An aspartate in a loop between two strands marked the site on the target, a DUF4143 domain-containing protein from a Clostridiales bacterium. Nearby, a helix presented a largely nonpolar face to a nanobody binder. Every structure and verdict on binding here was computed rather than measured.

Target sequence: MKKNKTNIYVIRNTINKNLVRKGYSMQASYFQTDNGYIDYVYTDLEKDELVFVVIAENYSKDFSKGINPLFKCFERNVFSVARWYITTRVRKKTRWRIDFIEAYIKGGKIFVKTKNNAFNSSKIDLEEAV

Starting nanobody: QVQLQESGGGLVQPGGSLRLSCAASGTDFKRLFMGWYRQAPGKERELVASILRNGDSGYAESVEGRFTISRDNVKNTLYLQMNSLKPEDTAMYYCRDMVTGSWGQGTQVTVSS

Predicted starting complex, target first:
């Protein structure tokens, strides 16, 4: 099996294309600190909102097996990175949220489950082929 | 490009311990976000533990309290200390650079009487 491109790379690119098609404007990719990283930062132009996206590969290919450990164990770390981005890169007060996207590849298709606004708020779980 | 090589696997009795190592080269190891995965026969690869640059770590529920991930940024080495091993821990274990998705070759752990 070729090792030059991994599933997570394909997943990230596909998710970005989908979000751009939905009207999100990319502000940064792979923004990181010592405390963690965020895969993508977008502006949702319709809502005038910053969206911090964290992507994890689901190797079980089954969304019913509970929360991916990366989301569960590192929520505080992701929050810290997002706040650092806001403090250092954002010039005006702006609404923002963190979205967690879990994904896998099966049969040449990418399946995603999104947890919008993942801190202390409603959870919207979406499964779709992309 | 990062190169990863696991070692330390083997045959061990239930209740025993093993320490896996993953040597990293071709990159600035201290800046990597690293993880251990495993794959049992006939099953999908699953995340076992991960560690951030600052040392913060997370574990799959099935191994929490028994396994410990750690890193040595001087030796460019990732570790997995596995205690109280069970037959269901039998798998090929892989280290991974979590950002680029690069994999090591794997090391076999077999827990059997």
């Amino acid at each position: 099996m070729k090792k030059n491109k991994t599933n997570i790379y394909v997943i990230r690119n596909t998710i970005n294309k989908n979000l751009v098609r939905k009207g999100y404007s990319m502000q940064a990719s792979y923004f990181q600190t010592d405390n963690g990283y965020i895969d993508y930062v977008y502006t949702d132009l319709e809502k005038d909102e910053l969206v911090f996206v964290v992507i994890a590969e689901n190797y079980s290919k089954d969304f019913s097996k509970g929360i991916n450990p990366l989301f569960k164990c590192f929520e505080r770390n992701v929050f810290s990175v997002a706040r650092w981005y806001i403090t250092t890169r954002v010039r005006k007060k702006t609404r923002w949220r963190i979205d967690f996207i879990e994904a896998y590849i099966k049969g040449g298709k990418i399946f995603v489950k999104t947890k919008n606004n993942a801190f202390n708020s409603s959870k919207i779980d979406l499964e779709e082929a992309v | 490009q990062v190169q990863l090589q696991e070692s330390g696997g083997g045959l061990v009795q239930p209740g025993g311990s093993l320490r896996l190592s993953c040597a990293a080269s071709g990159t600035d190891f201290k800046r990597l976000f690293m993880g251990w995965y495993r794959q049992a026969p006939g099953k999908e690869r699953e995340l076992v533990a991960s560690i951030l640059r600052n040392g913060d770590s997370g574990y799959a529920e099935s191994v929490e309290g028994r396994f410990t991930i750690s890193r040595d940024n001087v030796k460019n080495t990732l570790y997995l200390q596995m205690n109280s091993l069970k037959p269901e821990d039998t798998a090929m274990y892989y280290c991974r650079d979590m950002v680029t998705g690069s994999w090591g070759q794997g090391t076999q752990v077999t827990v059997s009487s």

Residues are numbered sequentially along each chain, not by an antibody scheme. At the outset, the binder's CDR2 met that aspartate, Asp34, and the target's Phe74 and Asn77. CDR3 reached the target's Arg12 and Leu70, while the framework lay against the target's Tyr59.

The first variant combined R53Y in CDR2 with V99W and T100A in CDR3. Arg53 had formed a salt bridge with the target's Asp34, Val99 had rested on its Tyr30 and Tyr37, and Thr100 had grazed its Ile8. The predicted consequence for complex formation was a loss. No reliable pose emerged, and either the missing charge or the bulky tryptophan could have been responsible.

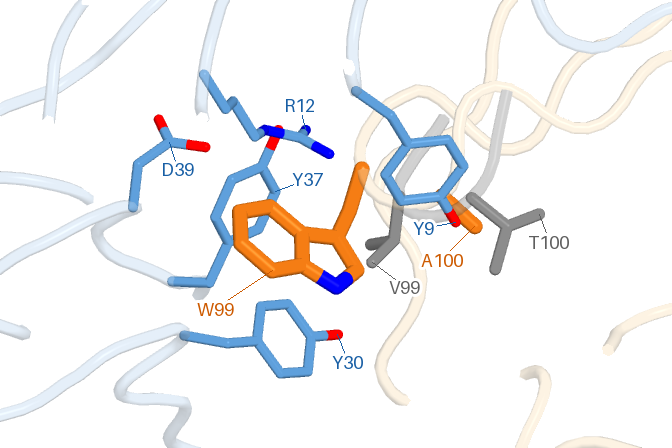
V99W and T100A near the target's Arg12, Tyr30 and Tyr37, with old side chains gray, new ones orange and target residues blue. Here and below, any dashes link polar atoms that lie close in one sampled model; the discussion ignores those that don't recur across predictions.

The next variant carried D56L, R96M and T100I. Asp56 in CDR2 had hydrogen-bonded to the target's Asn77, Arg96 in CDR3 had engaged its Glu57 and Tyr59, and Thr100 lay by its Ile8. With these swapped in, the nanobody ended up a far weaker predicted binder. The model could not place it confidently, perhaps because greasy side chains could not serve the polar partners left behind.

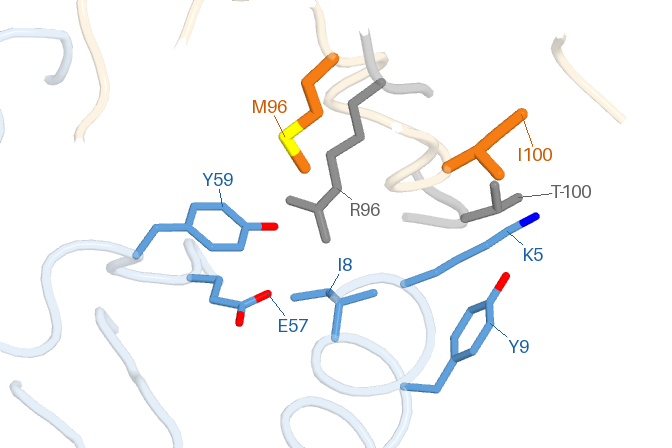
R96M and T100I with the target's Ile8, Glu57 and Tyr59.

D56G alone removed the side chain that bonded to the target's Asn77. This was predicted to reduce binding sharply, and no dependable pose remained. The hydrogen bond probably mattered, although glycine may also have loosened the loop.

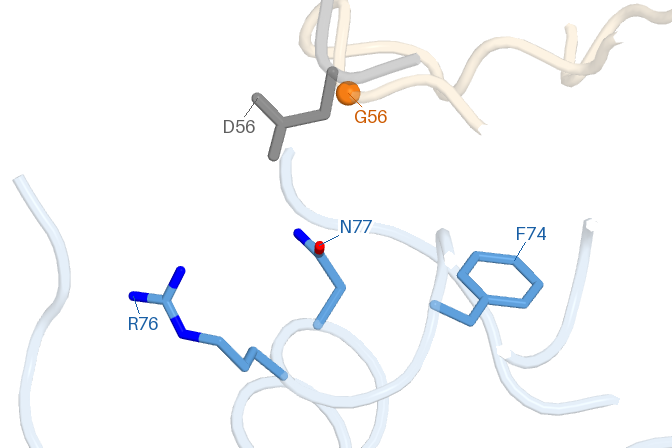
D56G beside the target's Phe74, Arg76 and Asn77.

R53F, S57D and Y59R all lay in CDR2. Arg53 had paired with the target's Asp34, while Ser57 and Tyr59 had only brushed its Phe74 and Cys73, respectively. Computed binding went down, and the placement became uncertain. Losing the salt bridge was again a plausible cause, confounded here by the newly introduced charges.

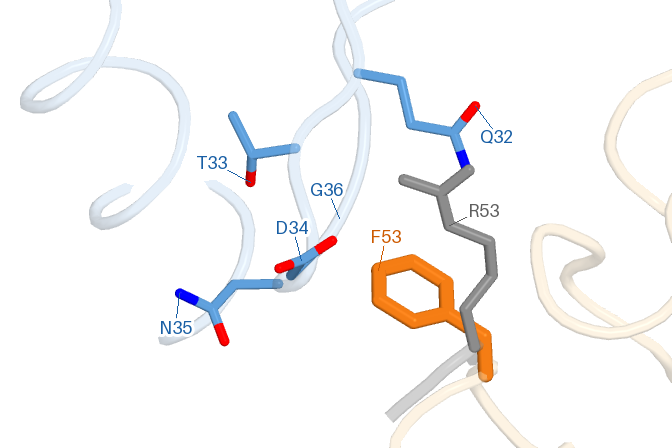
R53F by the target's Thr33, Asp34 and Asn35.

Another variant joined S50L and S57T in CDR2 to G101R in CDR3. Both serines had skimmed the target's Phe74, and Gly101 had sat near its Thr6 and Ile8. The model indicated a large loss in affinity. It offered no convincing complex, but crowding was possible, since every replacement was larger.

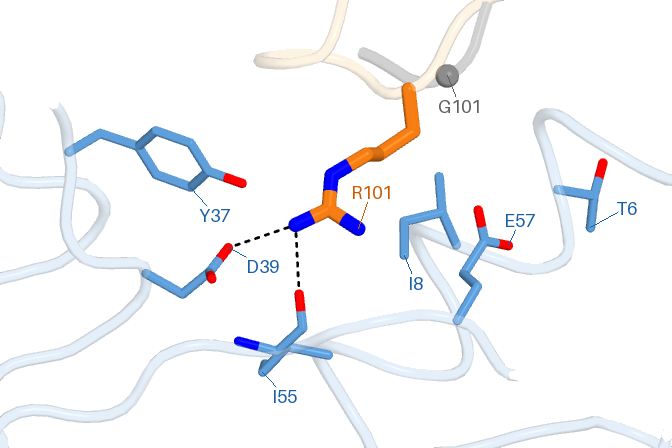
G101R among the target's Thr6, Ile8, Tyr37 and Asp39.

L52F changed a CDR2 leucine that had packed against the target's Phe74 and Asn77. The predicted effect on complex formation was a large gain, and this variant became the parent sequence. Phe52 kept those neighbors and added Cys73, suggesting that the broader ring covered the helix better. The pose also shifted, letting the binder's Phe33 reach the target's Phe74 and its Lys30 pair with Asp34, while its Asn54 gave up a backbone bond to Asp34.

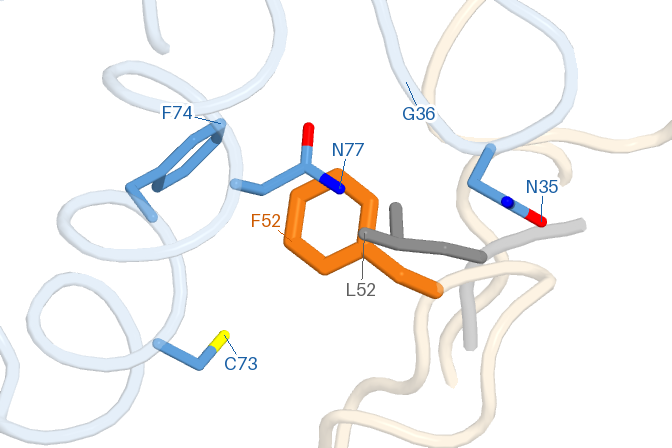
L52F with the target's Cys73, Phe74 and Asn77.

F52I, S57G and R96S were then made together. Phe52 had covered the target's Cys73, Phe74 and Asn77, Ser57 had grazed Cys73, and Arg96 had held the target's Glu57 and Tyr59. The nanobody came out a stronger predicted binder, and all three mutations were carried forward. In a shifted pose, Ile52 packed on the target's Asn35, Cys73 and Asn77, the Gly57 backbone bonded to its Arg76, and the binder's Leu47 and Ser50 settled on its Pro69. Ser96 made no lasting contact, so the old salt bridge appeared dispensable in this setting, though no one mutation could be credited.

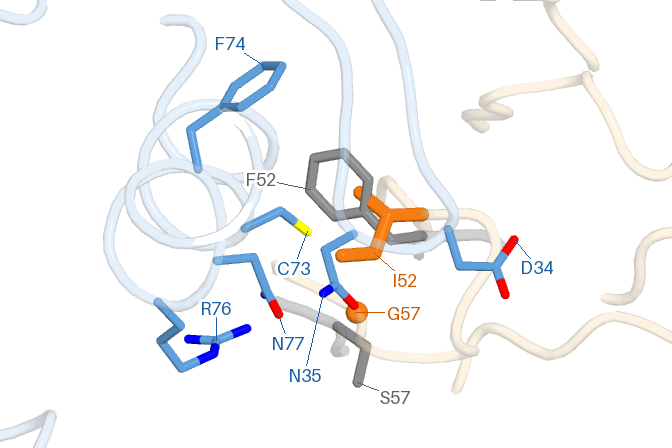
F52I and S57G near the target's Asn35, Cys73, Arg76 and Asn77.

S50N, G58K and Y59A altered CDR2 opposite the helix. Ser50 had hydrogen-bonded to the backbone of the target's Pro69 and Leu70, while Gly58 and Tyr59 had lightly touched Pro69 and its neighbors. The set was predicted to weaken binding greatly. No trustworthy pose resulted, and the larger side chains at 50 and 58 may have lacked room.

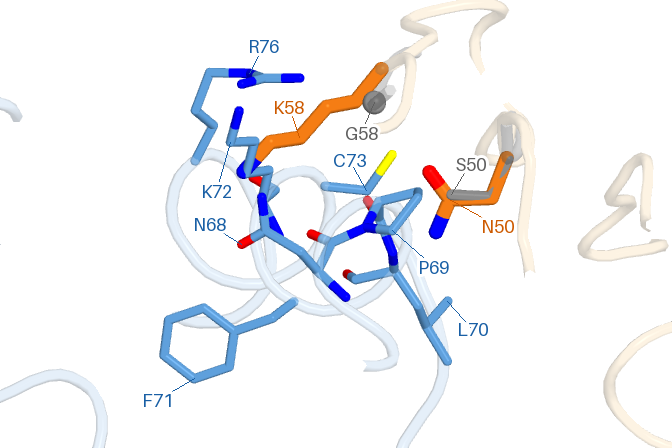
S50N and G58K, overlaid on the earlier design's pose, with the target's Pro69, Leu70 and Lys72.

N54D put a charge on a CDR2 residue that had bonded to the backbone of the target's Asp34 and to its Asn35 and Asn77. Modelled binding fell steeply. Asp54 held no steady contact, and the binder's Ile52 lost Asn35. Because the shape hardly changed, the likely causes were repulsion from Asp34 and loss of the amide's hydrogen-bond donor.

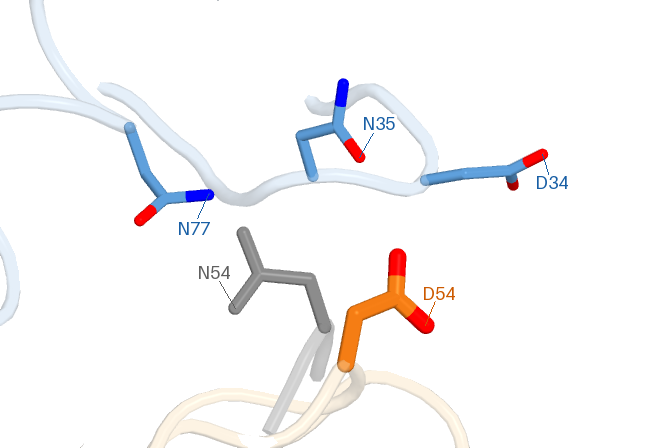
N54D with the target's Asp34, Asn35 and Asn77.

I52G, G57S and M98F followed. Ile52 had lain against the target's Asn35, Cys73 and Asn77, Gly57 had bonded to its Arg76, and Met98 in CDR3 had packed on its Leu70. The computed result was a large drop in affinity. The pose moved, none of the new residues kept a stable contact, and Arg53 lost its salt bridge to the target's Asp34. Removing the side chain at 52 may have left CDR2 unsupported.

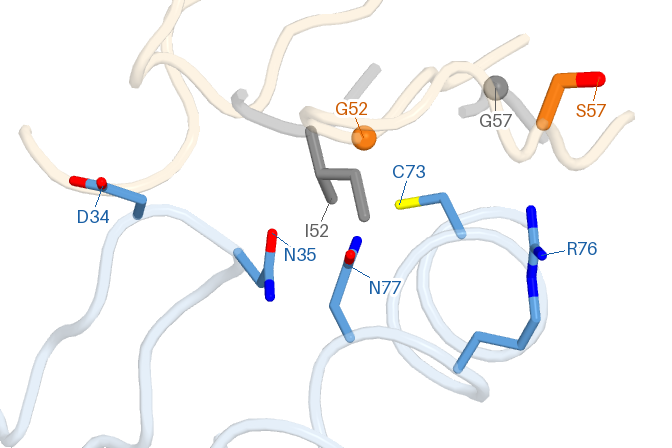
I52G and G57S by the target's Asn35, Cys73 and Arg76.

G57S and M98F were also combined with T100S. In the parent sequence, Gly57 and Met98 met the target's Arg76 and Leu70, and Thr100 grazed its Ile8 and Tyr9. The predicted consequence for the complex was a gain, making this the new parent sequence. Phe98 packed on Leu70 and formed a backbone hydrogen bond to the target's Arg12, both serines made only glancing contacts, and the binder's Leu47 reached the target's Tyr59. The contrast with the preceding variant pointed to I52G as the liability there, although T100S also distinguished the two.

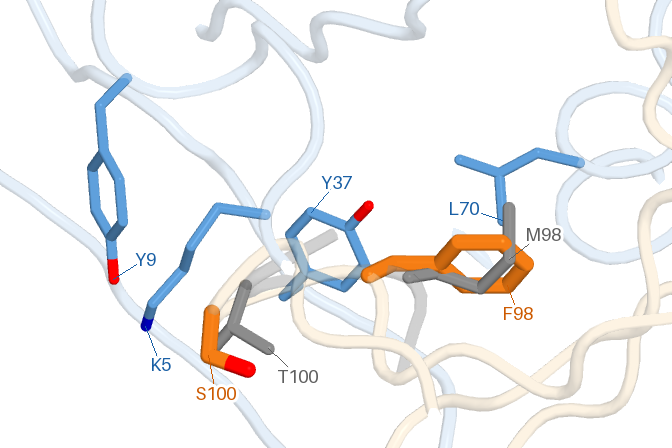
M98F and T100S with the target's Lys5, Tyr9, Tyr37 and Leu70.

F33S, S57G and G101P spanned the three CDRs. Phe33 had packed on the target's Gln32, Gly36 and Tyr37, Ser57 had brushed its Lys72 and Cys73, and Gly101 had shared a backbone bond with its Thr6. The exchange left a much weaker predicted binder. The pose changed, Ser33 met the target's Phe74 instead, and framework contacts with the target's Tyr59 and Ser60 were lost. Glycine at 57 had been tolerated before, so suspicion fell on the missing ring and on proline, which cannot donate a backbone hydrogen bond.

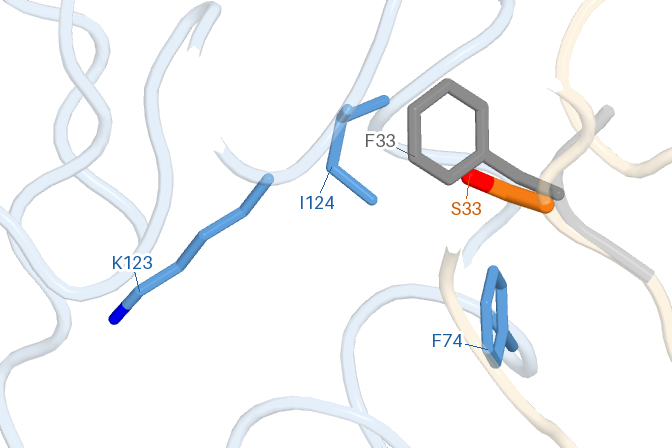
F33S, with the old binder overlaid on the new pose, near the target's Phe74, Lys123 and Ile124.

S50I, I52S and G58A came next. Ser50 had rested on the target's Pro69, Gly58 had skirted it, and Ile52 had spanned its Asn35, Cys73, Phe74 and Asn77. The prediction was greatly reduced binding, with no settled pose. The mutations probably added bulk where space was short and removed it where packing was useful.

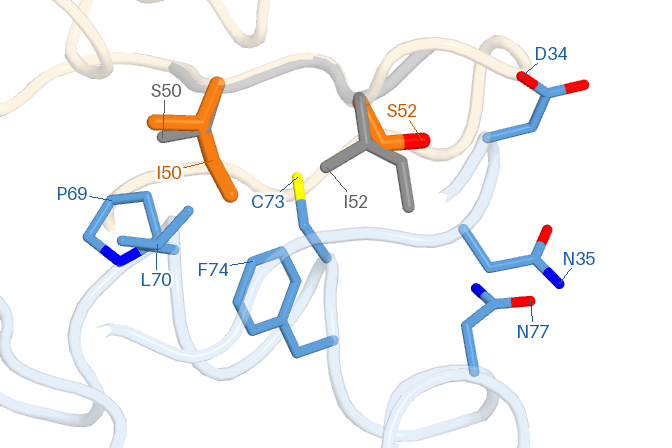
S50I and I52S, laid onto the earlier design's pose, with the target's Pro69, Cys73 and Phe74.

R31N in CDR1 accompanied I52L and R53Y. Arg31 had just reached the target's Gln32, Ile52 had bridged its loop and helix, and Arg53 had paired with its Asp34. Expected binding went far down, and no confident placement was found. Both the lost salt bridge and the return to leucine could have contributed.

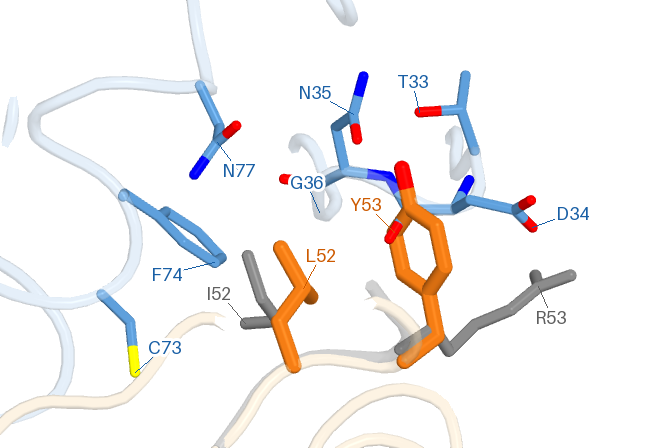
I52L and R53Y, superimposed on the earlier design's pose, near the target's Asp34, Asn35 and Phe74.

G58F replaced a CDR2 glycine lying close to the target's Pro69, Lys72 and Cys73. The calculation gave a large loss in affinity and no credible pose. As with lysine and alanine here, a side chain may have crowded the helix or strained the binder's backbone.

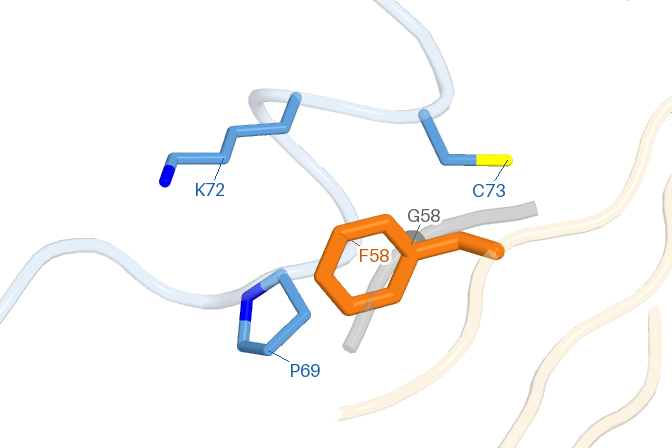
G58F facing the target's Pro69, Lys72 and Cys73.

The best design was the parent sequence established by G57S, M98F and T100S. It differed from the start by L52I, R96S, M98F and T100S, and was predicted to bind far better, through a confidently modelled interface.

Final nanobody: QVQLQESGGGLVQPGGSLRLSCAASGTDFKRLFMGWYRQAPGKERELVASIIRNGDSGYAESVEGRFTISRDNVKNTLYLQMNSLKPEDTAMYYCSDFVSGSWGQGTQVTVSS

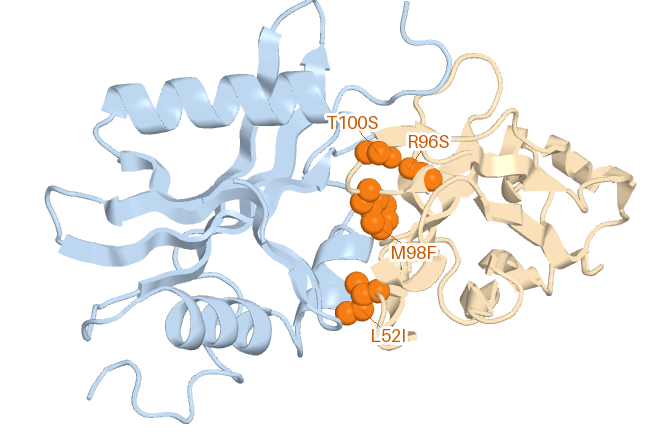
The whole final complex, with the target pale blue, the binder pale orange and side chains that differ from the start as orange spheres.

The predictions favored a binder with a substantial hydrophobic residue at 52, isoleucine or phenylalanine, against the target's helix around Cys73. Beside it they favored a polar set: Arg53 for the target's Asp34, neutral Asn54 for its Asn35 and Asn77, and Asp56 for its Arg76 and Asn77. The binder's Phe33 and Val99 covered the target's Tyr37, Phe98 covered its Leu70, and framework residues Tyr37, Arg45 and Leu47 gathered on the target's Tyr59. Small residues were preferred at binder positions 50, 57, 58 and 101. The clearest changes to avoid, each tested alone, were an acid at 54, glycine at 56 and a bulky ring at 58. Aromatics at 53 and very small residues at 33 or 52 were also disfavored, though only in combination with other mutations.